# Shaping a minibinder for PqqD

The binder covers a surface of PqqD, the pyrroloquinoline quinone biosynthesis peptide chaperone from Acidobacteriaceae, where strands and loops meet helices. All structures and outcomes here are computed, and none has been tested experimentally.

Target: MIDTSNRVPQLARGCRVQSRNEDETVLLIPEGLLRLKGAAAEILAFVDGQRTVSQITDALQAQYPPEAHAQIAQEVDGFLRSLHQRSVLLFKEA

Starting 84-residue binder: SNYETSLQKFLDNQMYNSVIIIMSKIIPKLERIAAGGNEEAKRLLARARGLREAARREEVSFKEVKAFFKEYMAFMRELAAAQQ

Binder helix 1 initially runs from the target's strand residue L34 past F79 to E67, while helix 3 covers A39 and Y64. Substitutions are always in the binder, and the partners they contact belong to the target. Each mutant is built from and compared with the incumbent, the best design so far.

## 1. Q8I, F10I, I22L

Q8 touches L34 and hydrogen-bonds to the R35 backbone, F10 contacts F79, S82, L83 and R86, and I22 meets A68 and Q71. What happens when all three change?

Result: The mutant is predicted to destabilize the complex severely and is dropped. It cannot be placed reliably. Isoleucine cannot make Q8's side-chain hydrogen bond, one possible cost.

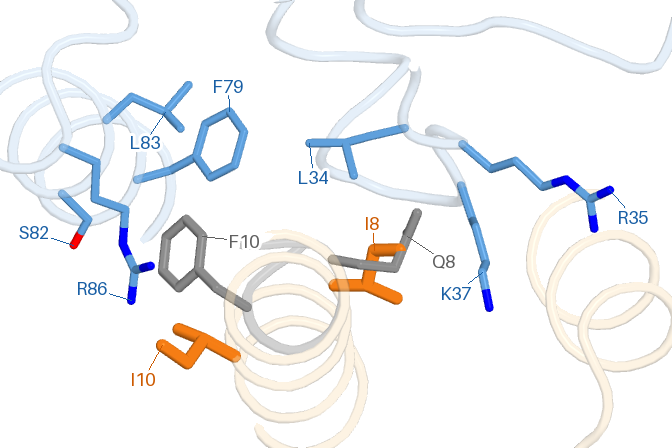
Q8I and F10I overlaid on the earlier pose near L34, R35 and F79, with old side chains gray, new ones orange and target residues blue. Each close-up shows one of several predicted models, with close polar atoms joined by dashes; a bond that most other predictions lack is treated as absent in the text.

## 2. I22L, I26K

I22 rests on A68 and Q71, and I26 on E67. How do leucine and lysine fare?

Result: Strong destabilization is predicted, with no dependable pose. Both mutants so far share I22L, which makes it a suspect without isolating it.

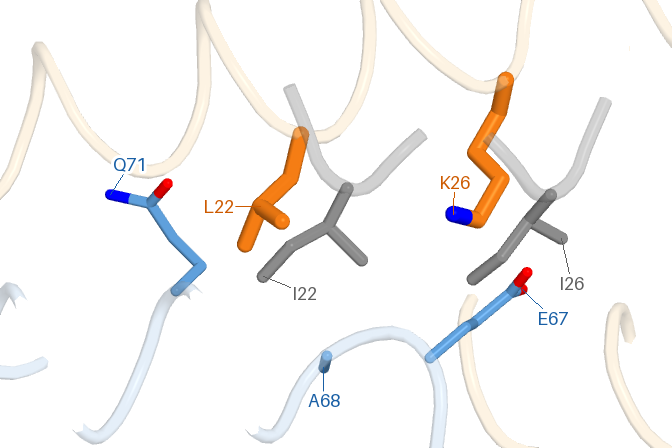
I22L and I26K near target E67, A68 and Q71.

## 3. L11Y, I21V, K25R

L11 lies against L34, L36 and F79, I21 meets Q71, and K25 grazes E67. What do these substitutions do?

Result: They are predicted to destabilize the complex and leave its arrangement uncertain. Tyrosine may be too bulky and polar for L11's hydrophobic surroundings.

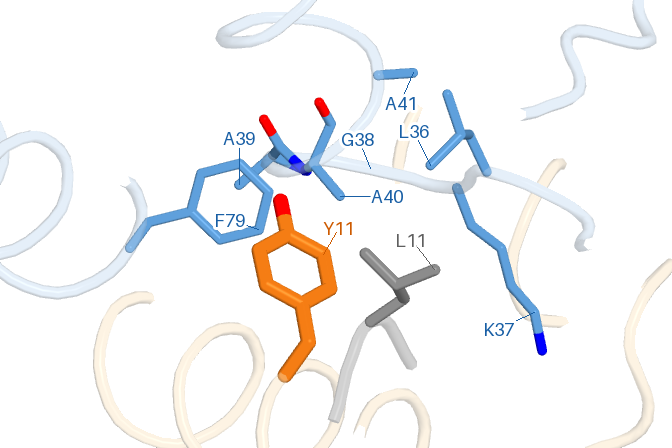
L11Y overlaid on the earlier pose near target L36 and F79.

## 4. S6D, Q14R, R77E

S6 hydrogen-bonds to R86, R77 does so to Q63, and Q14 touches F79. What follows from changing their charges?

Result: The complex is predicted to be far less stable, so the start remains the incumbent. Without a trustworthy pose, contacts offer no explanation.

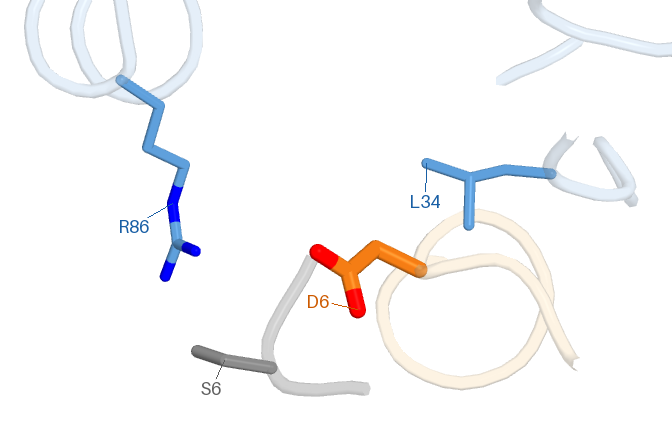
S6D overlaid on the earlier pose near target L34 and R86.

## 5. I26M, F69Y, Y72I

I26 contacts E67, F69 covers G38, A39 and E42, and Y72 leans on Y64. How does the interface respond?

Result: Predicted stability is essentially unchanged, and the incumbent stays. M26 skims P65, Y69 moves to Y64 and P65, and I72 disengages. Binder F62 reaches A39 and binder K66 pairs with E42, perhaps offsetting the losses.

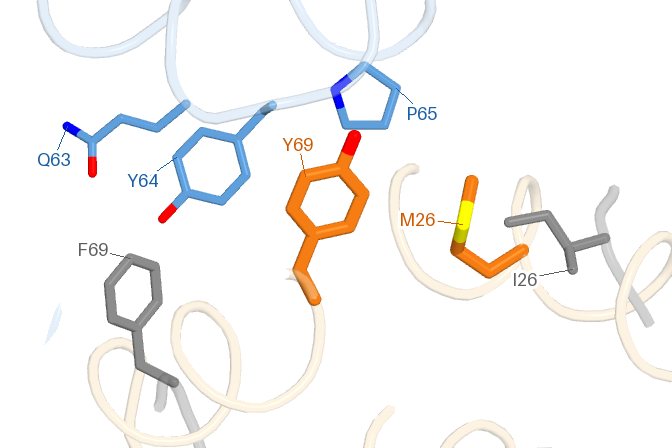
F69Y and I26M near target Y64 and P65, with the old binder overlaid on the new pose.

## 6. K29L, K70R, L79K

K29 and K70 form salt bridges with E67 and D23, respectively, and binder L79 touches P65. What comes of replacing them?

Result: This mutant is predicted to stabilize the complex greatly and becomes the incumbent. L29 still lies against E67, while R70 and K79 have no lasting partners. The binder shifts, bringing its Q14 to E75, K25 to E67 and F62 to A39. The new seating may matter more than the lost salt bridges.

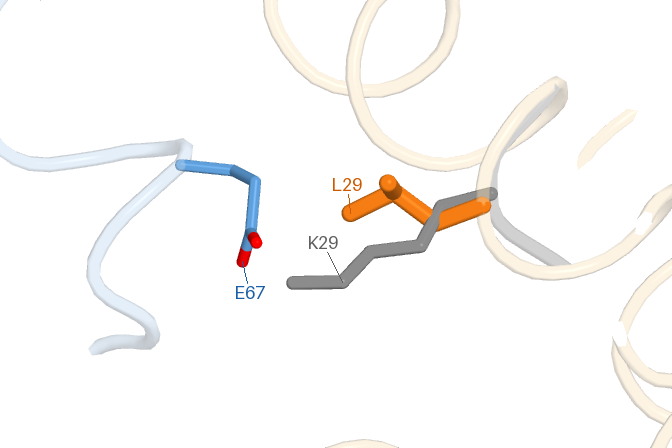
K29L beside target E67.

## 7. E4L, S6D

E4 now touches L34, and S6 only brushes R86. What do leucine and aspartate bring?

Result: Stabilization is predicted, and both are carried forward. L4 spreads over I29, E31 and G32, while binder Q8 and L11 gain contact with L34. D6 has no steady partner, so nonpolar packing on the strands is the likelier cause.

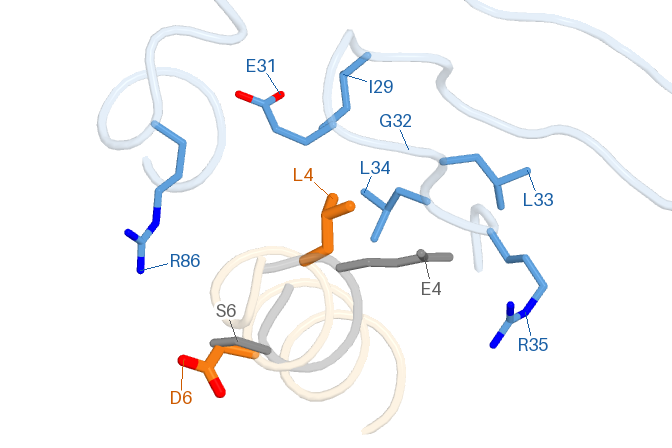
E4L and S6D near target I29, E31, G32 and R86.

## 8. Q14A, F69L

Q14 meets E75, and F69 now sits on Y64 and P65. What do smaller side chains do here?

Result: The pair is predicted to destabilize the complex and is discarded. A14 touches F79 and L69 keeps the same partners, but binder D12 and M15 lose their contacts with K37. Leucine may cover the Y64 and P65 rings less well than phenylalanine.

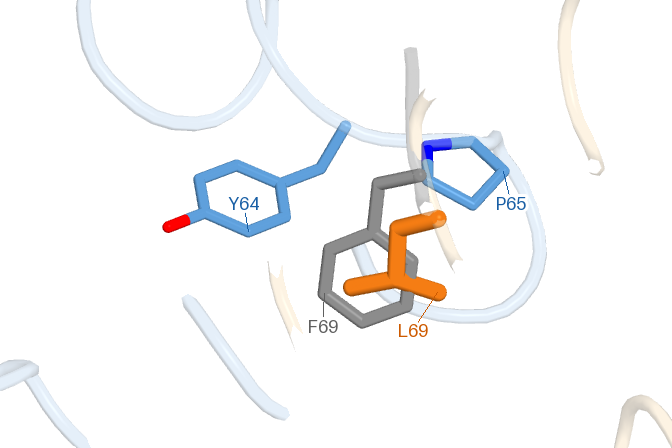
F69L against target Y64 and P65.

## 9. I22V, F62M

I22 contacts A68 and Q71, while F62 spans G38, A39 and Y64. How do valine and methionine compare?

Result: A less stable complex is predicted. V22 keeps its partners, but M62 reaches only G38. A flexible chain may cover this patch less well than a flat ring.

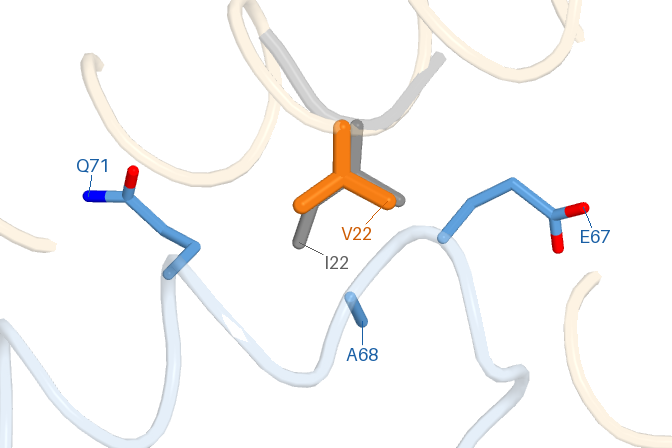
I22V near target A68 and Q71.

## 10. Y3S, D12E

Y3 touches I29, E31 and R86 and hydrogen-bonds to E31, while D12 forms a salt bridge with K37. What happens on changing both?

Result: Predicted stability holds level, and neither is kept. S3 hydrogen-bonds to R86 through its backbone, and E12 touches K37 without the salt bridge. Neither original side chain appears essential.

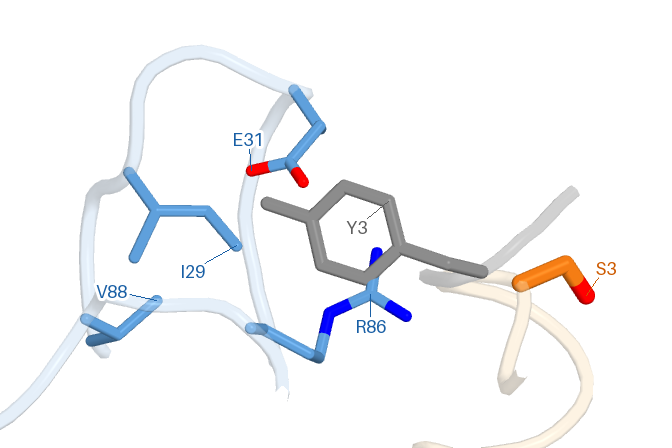
Y3S near target I29, E31 and R86.

## 11. F10L, Q14F, K63E

F10 rests on G78 and S82, Q14 on E75, and K63 pairs with D23. What is the combined effect?

Result: The mutant is predicted neither to stabilize nor to destabilize the complex appreciably, and is set aside. L10 contacts F79, S82, L83 and R86, whereas F14 and E63 find no consistent partner. Gains and losses may cancel.

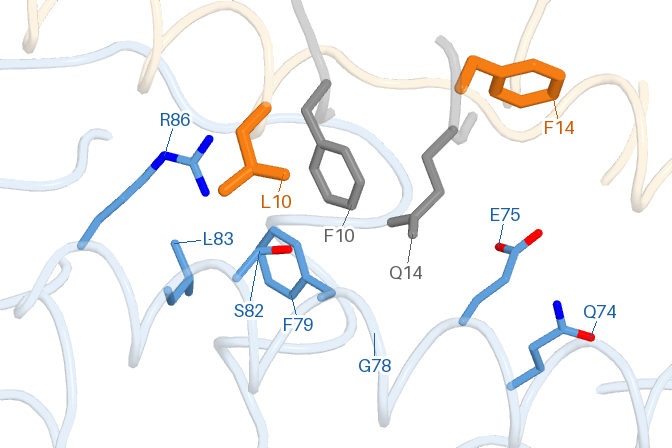
F10L and Q14F near target E75, F79, S82 and R86.

## 12. Y3E, M15R, K25D

Y3 contacts I29, E31 and R86, M15 lies on K37 and G38, and K25 touches E67. How do these charged replacements fare?

Result: They are predicted to destabilize the complex, although R15 forms salt bridges with E42 and E75. E3 only grazes R86, and D25 stays against E67. Placing acids near the target's E31 and E67 may outweigh the new pairings.

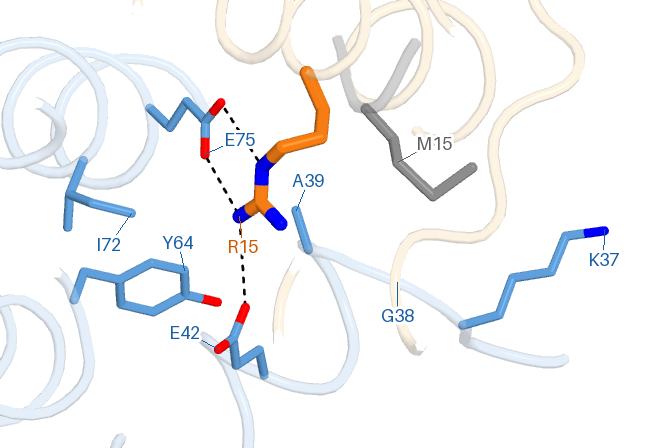
M15R near target K37, E42 and E75.

## 13. F10P, I26M, M73Q

F10 touches G78 and S82, I26 meets E67, and M73 covers Q63, Y64 and P65. What do these substitutions change?

Result: Predicted stability barely moves, and the incumbent stands. P10 disengages, M26 adds P65, and Q73 hydrogen-bonds to the Y64 backbone. Proline usually strains a helix, so its tolerance suggests that F10 contributes little here or that the others compensate.

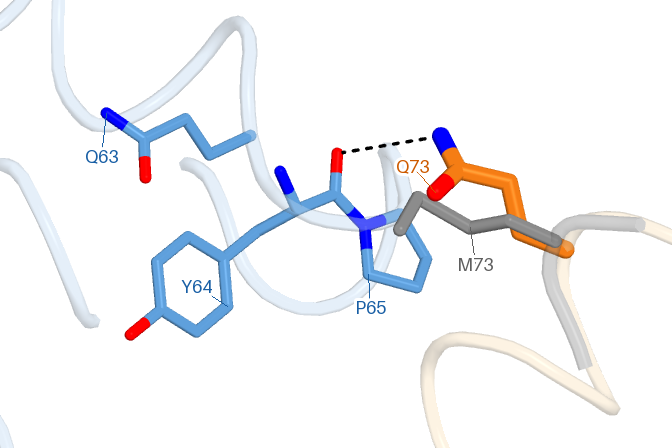
M73Q near target Q63, Y64 and P65.

## 14. F62M, F69I, M73Y

F62, F69 and M73 surround Y64, with F62 also on G38 and A39 and the other two on P65. What does reshaping this cluster do?

Result: A large destabilization is predicted. M62 again touches only G38, while I69 and Y73 contact Y64 and P65. Removing both phenylalanine rings may spoil the fit, though Y73 could also contribute.

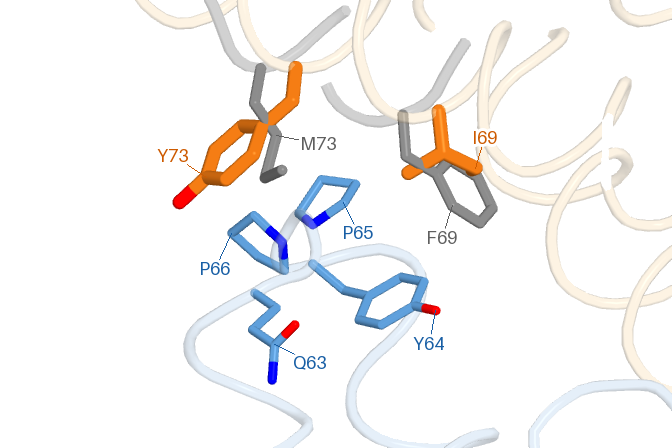
M73Y and F69I near target Y64 and P65.

## 15. I21A, F62Y, F69Y

I21 touches Q71, F62 covers G38, A39 and Y64, and F69 meets Y64 and P65. How do alanine and two tyrosines behave?

Result: No appreciable change in stability is predicted, and none is adopted. A21 nearly loses Q71, Y62 hydrogen-bonds to Y64, and Y69 keeps its partners. Retaining the rings seems to preserve the packing.

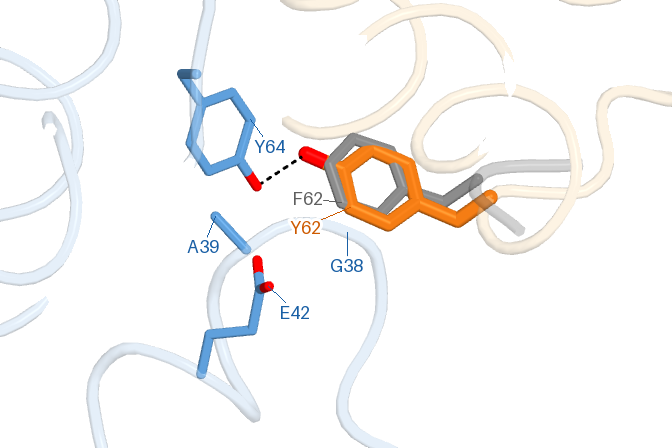
F62Y near target G38, A39 and Y64.

## 16. L11I, Q14F, M15T

L11 contacts L34, L36, A40 and F79, Q14 touches E75, and M15 rests on K37 and G38. What happens when these neighbours change together?

Result: The trio is predicted to stabilize the complex and is kept. I11 retains L34, L36 and F79, T15 hydrogen-bonds to the K37 backbone, and F14 nestles among A39, A40, I43, E75 and F79. Since F14 finds no steady partner in mutant 11, the β-branched I11 and T15 may make room for it in this largely hydrophobic pocket.

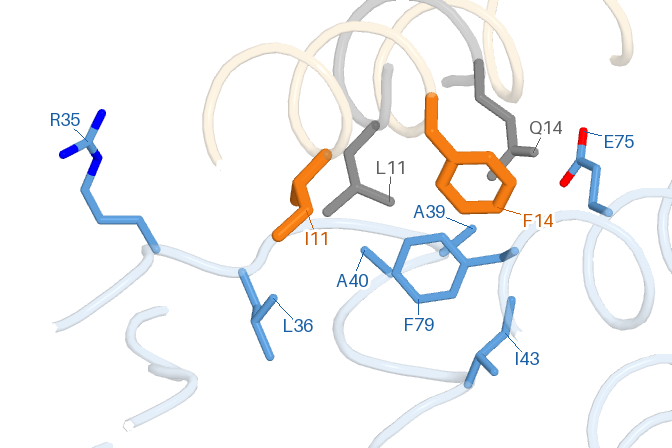
L11I and Q14F near target L36, A39, A40, I43 and F79.

## What does PqqD want from a binder?

The best design is mutant 16, carrying E4L, S6D, L11I, Q14F, M15T, K29L, K70R and L79K. It is predicted to form a far more stable complex than the start.

Final binder: SNYLTDLQKFIDNFTYNSVIIIMSKIIPLLERIAAGGNEEAKRLLARARGLREAARREEVSFKEVKAFFREYMAFMREKAAAQQ

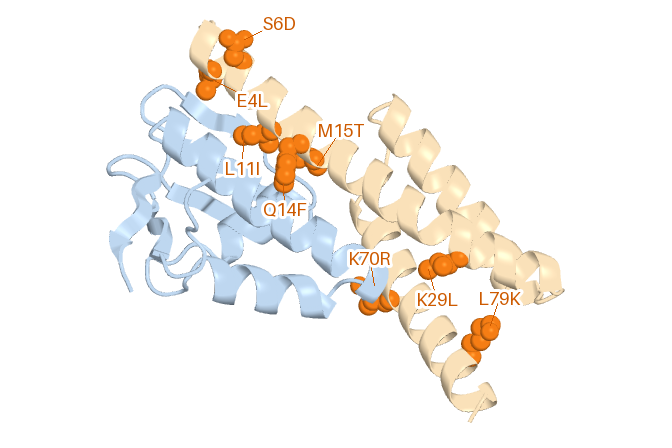
The final complex, with the target pale blue, the binder pale orange and substituted side chains as orange spheres.

The predictions favor a hydrophobic face on binder helix 1: L4, L7 and I11 along the target's strands and L36, and F14 between the target's A39, I43 and F79. Beside it, the polar binder residues Q8 and T15 hydrogen-bond to the target backbone at R35 and K37. On helix 3, aromatic rings are favored at positions 62 and 69, over the target's G38 and its Y64 and P65, respectively.

Judging from combined substitutions, the predictions argue against nonaromatic residues at binder positions 62 and 69, replacing I22, tyrosine at 11, and acids at 3 and 25. Overall, they favor close packing and backbone hydrogen bonds over added salt bridges.